# Reading a nanobody interface with a DUF4258 protein

The target, a DUF4258 domain-containing protein from Cyanophyceae: MTQHLSDYQNRSIRLSKERLAHILEHPEMVELASQIAKVLQEPQVVRQSSSDRRVQLYYCYYEQSMVGAKWLCVVVKHLPDDALIITAYLTDKIKQGVDLWQNQ

The starting nanobody: QVQLVESGGGSVQAGGSLRLSCAASGKLSDDFTVGWFRQAPGKEREGVAALDVDDRRTYYADSVKGRFTVSLDNAKNTVYLQMNSLKPEDTALYYCAAHKIPMLPGLLAEDADYWGQGTQVTVSA

Modelled complex:
Amino acid sequence: MTQHLSDYQNRSIRLSKERLAHILEHPEMVELASQIAKVLQEPQVVRQSSSDRRVQLYYCYYEQSMVGAKWLCVVVKHLPDDALIITAYLTDKIKQGVDLWQNQ
Amino acid sequence: QVQLVESGGGSVQAGGSLRLSCAASGKLSDDFTVGWFRQAPGKEREGVAALDVDDRRTYYADSVKGRFTVSLDNAKNTVYLQMNSLKPEDTALYYCAAHKIPMLPGLLAEDADYWGQGTQVTVSA
């Protein structure tokens, strides 16, 4: 069953069962999958991918993951009539790109 | 634009090893994920191994974990797949692929932006 989530600009973002299952192939994401909605709604940083302008990277910092303090990145592809989560993962750094949003 | 050319396929007996190469004609950007897919006759194409170009984090299908290793030589713009302890079930056409999406765990074919033409691997019992 596909979920429909809202982002910080009230855009509808789809998360399919296939994409969620793909994200959960990473054991460290099992406890953090519930946080994907929060990262979309209240990102600390949003960046546009330098390689694909349709792709935006939404970040929140998490102090207590299975692998320590990390950024949770949710990767969203924005299409003319659709937007979907491609993947989500933990990382030590925010990727380079054009800043679209920063929360204080 | 990037062109991908695979090489290194061939025939080998079970237990053997092969190393596949994928030469890229353009620069692999730091926000790419590169990797390998395979398709056996009568089966769906499946992701085999992937590597994030920036931080070199790797992902493997469960069926190949511990036997296959993906790597990248930035100087040569070449992605490698070292295949050890090969089994007849590994027989397939192997494709190199690149995605403009970073950190794509367990590659999905629908997301690939660039594909090679494939190289055949045949493993005899």

The site on the target combines a helical stretch around Arg19 and His22, strands carrying Ile86, Thr87 and Tyr89, and loops bearing His26, Ser51, Lys93 and Lys95. The binder meets it with its three variable loops, CDR1, CDR2 and CDR3. Residues are numbered sequentially along each chain, without an antibody numbering scheme.

Every structure and outcome here is a computer prediction, and none comes from a laboratory measurement.

## The polar contacts

Problem 1. What happens when D31L + D111W replaces aspartates in CDR1 and CDR3?

Solution. The variant scores below the starting design. Binder Asp31 hydrogen-bonds to target Ser49, Ser50 and Ser51, while binder Asp111 forms a salt bridge with target Arg19. Leucine and tryptophan cannot reproduce these carboxylate interactions, which may be why no reliable pose emerges.

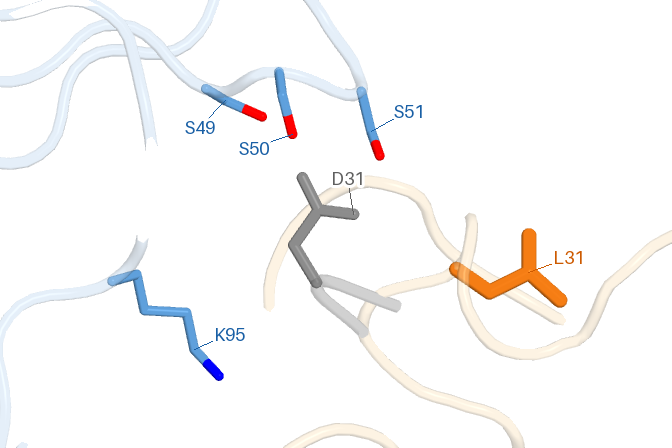
D31L on the earlier pose near target Ser49, Ser50, Ser51 and Lys95, with the old side chain gray, the new one orange and the target blue. Dashes in these pictures mark polar contacts in a single prediction; the text follows the consensus of the predictions, so the two can differ.

Problem 2. How does D31T + K100Q, with polar replacements in CDR1 and CDR3, compare?

Solution. It scores below the start. Threonine keeps some hydrogen-bonding ability at binder position 31 but has no charge. Binder Lys100 rests against target Asp52, and glutamine removes a positive charge beside that acid. Either loss could matter, but the placement is too uncertain to show new contacts.

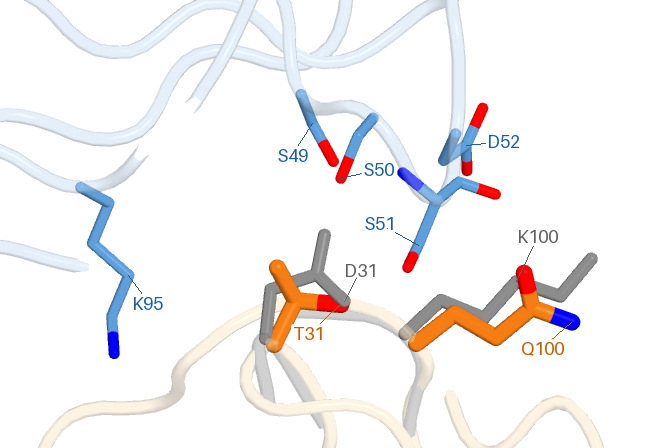
D31T + K100Q on the earlier pose, with target Ser49, Ser50, Ser51, Asp52 and Lys95.

Problem 3. What about D52E + Y59I, both in CDR2?

Solution. This pair also scores below the start. The binder's own Asp52 pairs with target Lys95, and its Tyr59 lies against target His26. Glutamate keeps the charge but lengthens the reach, while isoleucine gives up the aromatic ring. Without a dependable pose, a poorer fit is only an inference.

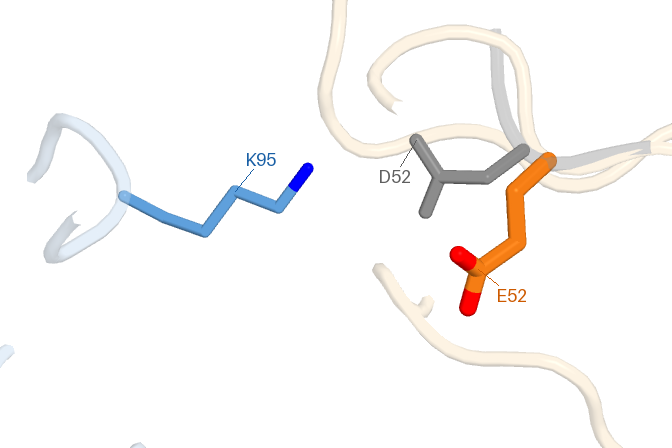
Binder D52E beside target Lys95.

Problem 4. Where does D54N + E110D, in CDR2 and CDR3, land?

Solution. It lands below the starting design. Binder Asp54 bridges target Lys93 and Lys95, and asparagine keeps its shape without its charge. Binder Glu110 pairs with target Arg19, though close to the like-charged target Glu18, and aspartate shortens it. The docking becomes uncertain, perhaps because these salt bridges need both charge and reach.

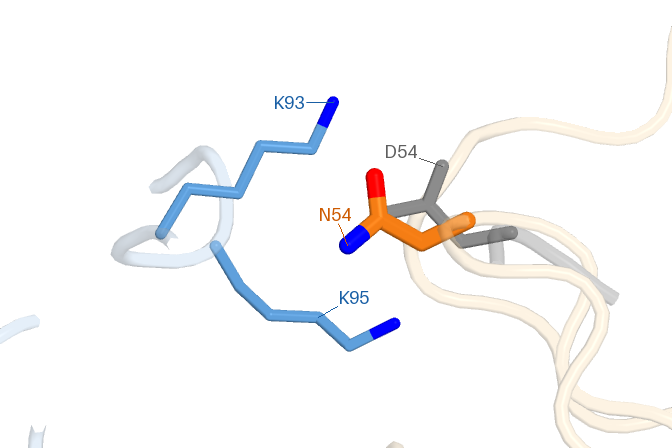
D54N beside target Lys93 and Lys95.

## The contacts around target His26 and Leu90

Problem 5. What follows from D30I + P105T, in CDR1 and CDR3?

Solution. The design scores below the start. Binder Asp30 only grazes target Lys95, whereas binder Pro105 nestles against target His22, His26 and Thr87. Threonine lacks the ring that restrains the backbone, so it may loosen the loop. No clear pose forms, and the isoleucine could share responsibility.

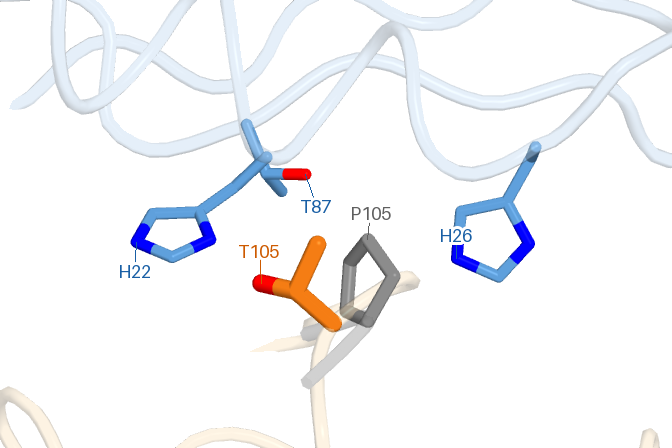
P105T among target His22, His26 and Thr87.

Problem 6. How do the larger side chains of R57W + P105K, in CDR2 and CDR3, fare?

Solution. They score below the start. Binder Arg57 donates a hydrogen bond to the backbone of target Leu90, which a rigid tryptophan may struggle to match. Lysine puts a flexible, charged chain where the compact Pro105 sat. The model cannot place this variant with confidence.

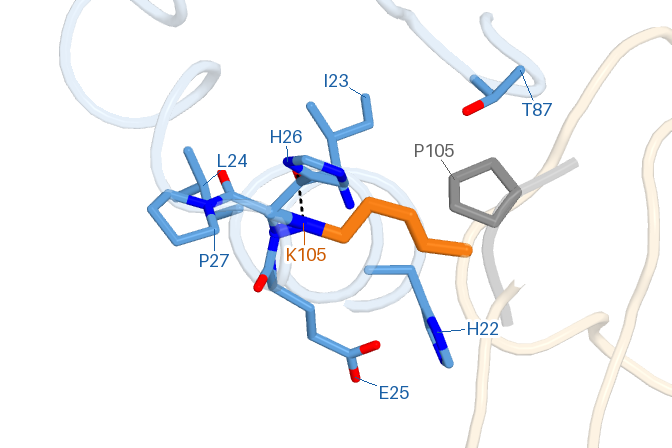
P105K with target residues including His22, Ile23, Glu25, His26 and Thr87.

Problem 7. What does D31T + P105R give?

Solution. It gives another score below the starting design. The binder gives up both the Asp31 carboxylate facing the target's serines and the Pro105 ring facing its histidines. No trustworthy pose results, and since D31T also appears in step 2, arginine cannot be singled out.

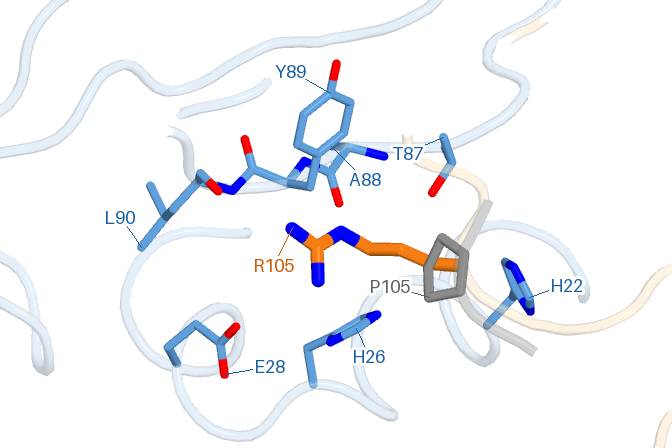
P105R on the earlier pose, with target residues including His22, His26, Glu28 and Thr87.

Problem 8. And how does R57H + P105T do?

Solution. It too scores below the start, with an unsettled pose. Histidine at binder position 57 may be too short to reach the target Leu90 backbone. Every variant so far that replaces Pro105 falls behind, which suggests that the ring matters, although a second mutation is always present.

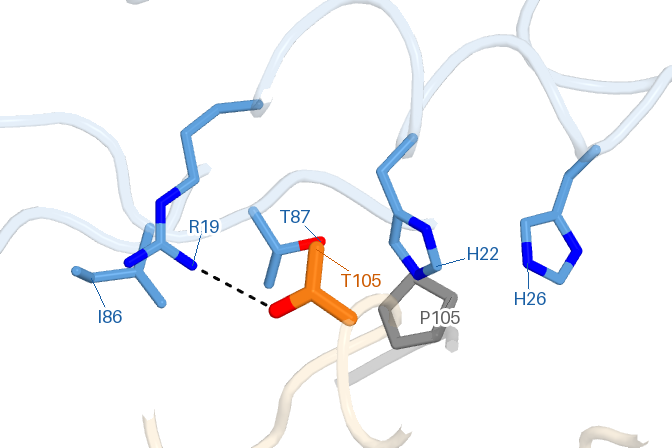
P105T with target Arg19, His22, His26, Ile86 and Thr87.

## The loops along the target's strands

Problem 9. What comes of K100T + M103V, two shorter side chains in CDR3?

Solution. The pair scores above the start and becomes the best design so far. Binder Thr100 only brushes target Ser49, Ser51 and Asp52, the last of which Lys100 lay against. Where binder Met103 leaned on target Tyr89, Val103 meets target Ile86 and makes a backbone hydrogen bond to Thr87.

Binder Arg57 now reaches target Tyr89, and binder Ile101 gains target Asp52 and Val55. Threonine and valine both branch near the backbone and favor extended chains, so together they may seat CDR3 better along the strands.

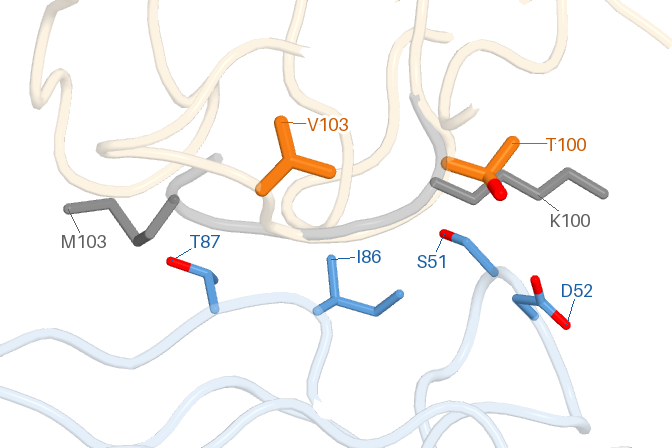
K100T + M103V, with the old binder laid onto the new pose by target Ser51, Asp52, Ile86 and Thr87.

Problem 10. With those mutations kept, what does I101F + L104V do to CDR3?

Solution. It scores far below the best design so far. Binder Ile101 fits against target Asp52, Val55 and Ile86, where a phenylalanine ring may be too bulky. Binder Leu104 bonds to target Thr87 through its backbone, and valine could disturb that geometry. No credible pose is available to test either idea.

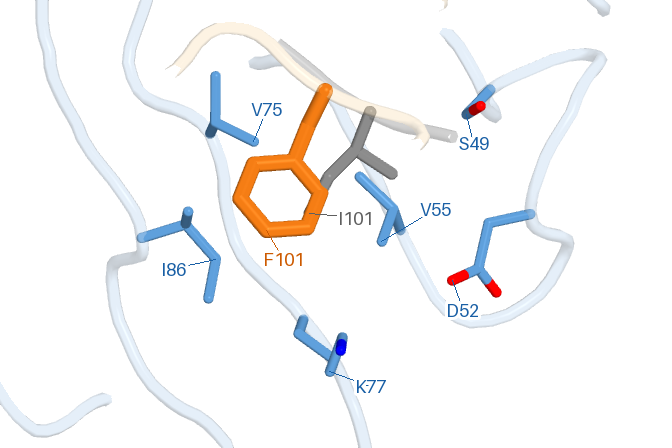
I101F on the earlier pose, with target residues including Asp52, Val55, Val75 and Ile86.

Problem 11. How does S29D + T100P, in CDR1 and CDR3, perform?

Solution. Its score falls far below the best design so far. Binder Ser29 hydrogen-bonds to target Ser51, and Thr100 lightly touches the same loop. Aspartate adds a third consecutive acid to CDR1, while proline restricts the CDR3 backbone. Either might explain why the binder finds no definite position.

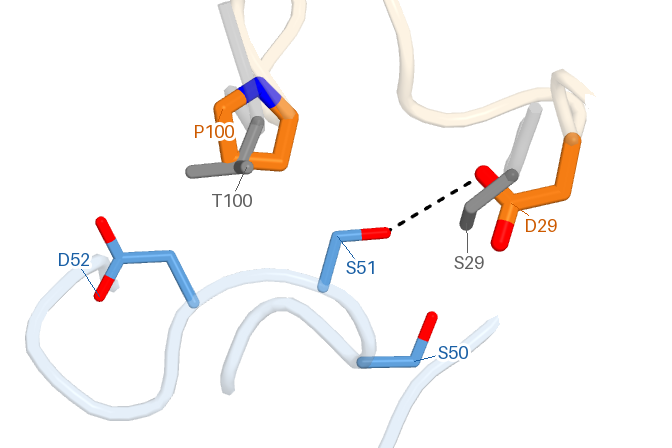
S29D + T100P near target Ser50, Ser51 and Asp52.

## The helical side of the site

Problem 12. What is the effect of H99F + L108F, two phenylalanines in CDR3?

Solution. This design scores above the best design so far and replaces it. Binder position 99 has no stable target contact before or after. Binder Leu108 lay against target Glu18 and His22, and Phe108 covers Arg19 as well. A flat ring suits histidine and arginine neighbors, though Phe99 may also help by shaping the loop.

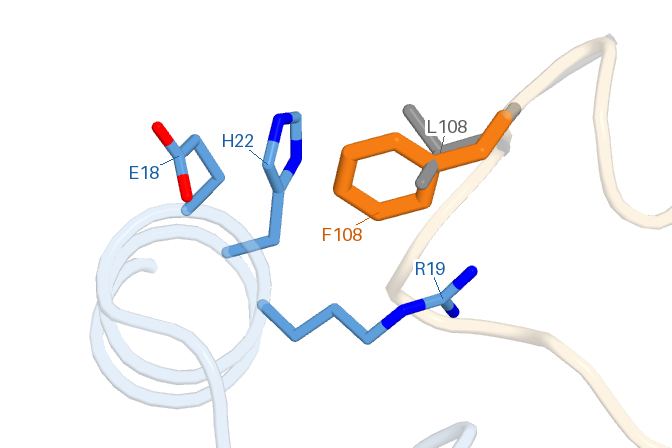
L108F against target Glu18, Arg19 and His22.

Problem 13. Where does L104R + F108L, again in CDR3, leave the design?

Solution. It ends up far below the best design so far, with no convincing pose. The binder loses the Phe108 ring and gains a charge at position 104, whose backbone bonded to target Thr87. Earlier designs dock with Leu108, so arginine is the likelier cause, although it is not tested alone.

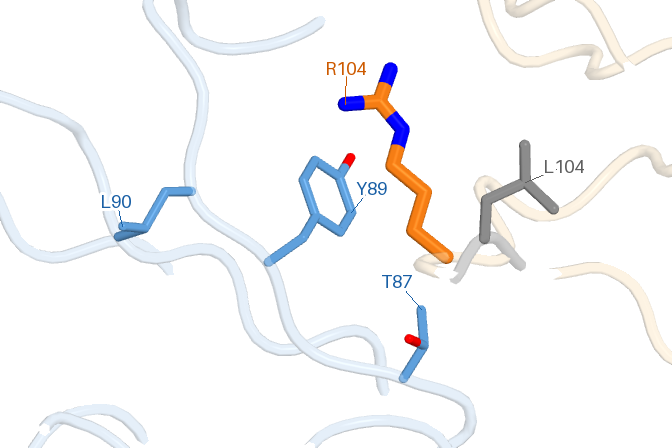
L104R near target Thr87, Tyr89 and Leu90.

Problem 14. What happens with D55E + P105L, in CDR2 and CDR3?

Solution. The variant scores far below the best design so far. Binder Asp55 makes only glancing contact with target Tyr89 and Thr91, while Pro105 sits against target His26. Leucine is nonpolar like proline, yet the pose becomes unreliable. Proline's shape may be what counts, though the longer glutamate could contribute.

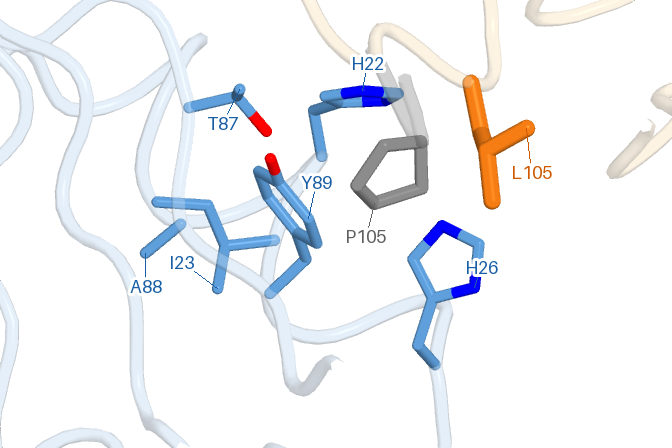
P105L with target residues including His22, Ile23, His26 and Thr87.

Problem 15. How does S29L + G106S, in CDR1 and CDR3, compare?

Solution. It scores above the best design so far and is carried forward. Binder Ser29 by now only skims target Ser51, and Leu29 has no lasting contact. Binder Gly106 brushed target His22 and Thr87, and Ser106 adds light touches on Arg19, Ile23 and Ile86.

Elsewhere, binder Thr100 gains a backbone hydrogen bond to target Ser51 and binder Pro102 meets target Val75, while binder Asp31 loses its bonds to target Ser50 and Ser51. A small side chain in place of glycine may steady CDR3, but the credit belongs to the pair.

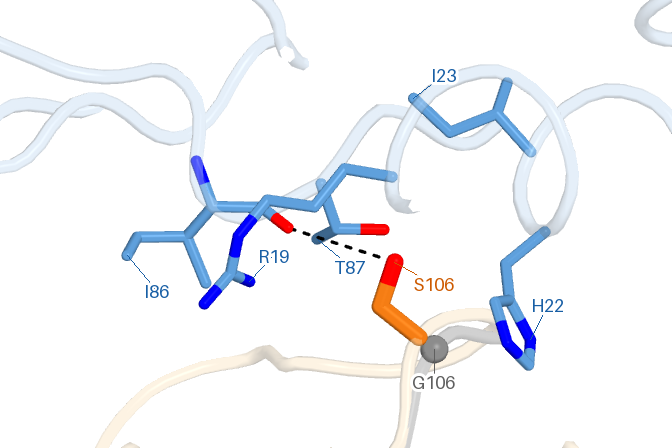
G106S among target Arg19, His22, Ile23, Ile86 and Thr87.

Problem 16. What does T100S + P105W, both in CDR3, bring?

Solution. It brings a score far below the best design so far. Serine could in principle keep the backbone bond from binder Thr100 to target Ser51. Tryptophan is much larger than binder Pro105, now tucked against target Ile23 and His26. Crowding or lost rigidity is plausible, but the pose is too doubtful to tell.

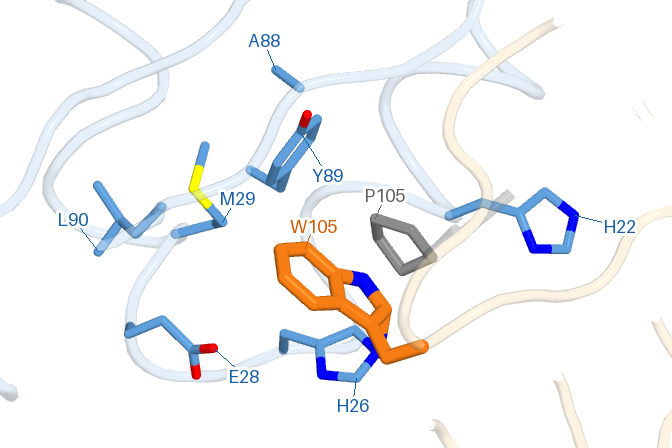
P105W with target residues including His22, His26, Met29 and Tyr89.

Problem 17. How does R57S + S106A, with smaller side chains in CDR2 and CDR3, fare?

Solution. It scores below the best design so far. Binder Arg57 lay against target Tyr89, whereas Ser57 holds no steady contact. Binder Ala106 keeps the light touches of Ser106 except that on target Ile23. Losing the arginine's reach seems the larger change, though the hydroxyl at 106 may matter too.

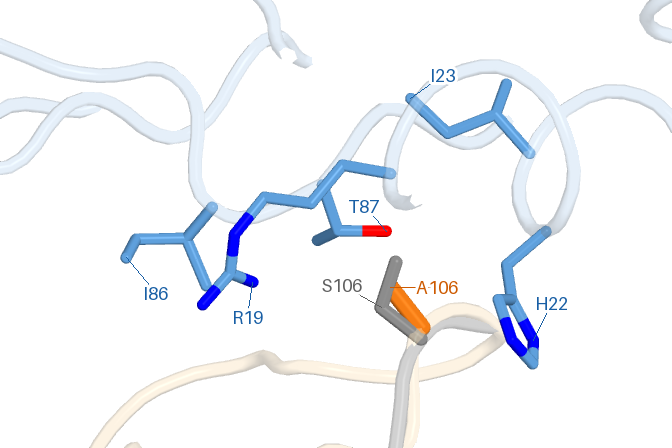
S106A among target Arg19, His22, Ile23, Ile86 and Thr87.

## The whole interface

The best design overall comes from step 15 and carries S29L + H99F + K100T + M103V + G106S + L108F. It scores far above the start, and its interface is predicted with confidence.

Its sequence: QVQLVESGGGSVQAGGSLRLSCAASGKLLDDFTVGWFRQAPGKEREGVAALDVDDRRTYYADSVKGRFTVSLDNAKNTVYLQMNSLKPEDTALYYCAAFTIPVLPSLFAEDADYWGQGTQVTVSA

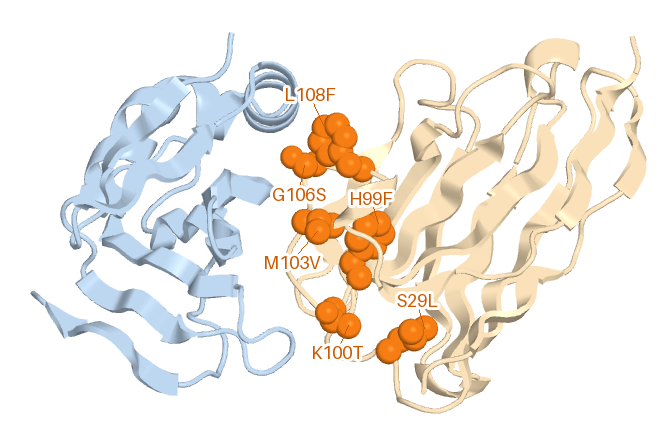
The final complex, with the target pale blue, the binder pale orange and the side chains that differ from the start as orange spheres.

What does this target want from a binder? The predictions favor a CDR3 that fits closely along its strands. Binder Ile101, Pro102 and Val103 supply compact nonpolar side chains to target Val55, Val75, Ile86 and Tyr89. The backbones of binder Val103 and Leu104 bond to target Thr87, and that of Thr100 to target Ser51.

On the helical side, they favor proline at binder position 105 against target Ile23 and His26, a small residue such as serine at 106, and an aromatic ring at 108 over target Glu18, Arg19 and His22. Acids suit the surrounding positive charges: binder Asp31 ends up paired with target Lys95, Asp54 with Lys93 and Lys95, and Glu110 and Asp111 with Arg19. Binder Arg57 provides a long side chain against target Tyr89.

The predictions disfavor variants that replace Pro105 or Arg57, neutralize Asp31, Asp54 or Asp111, or put phenylalanine at 101, arginine at 104 or proline at 100. Because every step changes two residues, each of these preferences is an inference from paired mutations.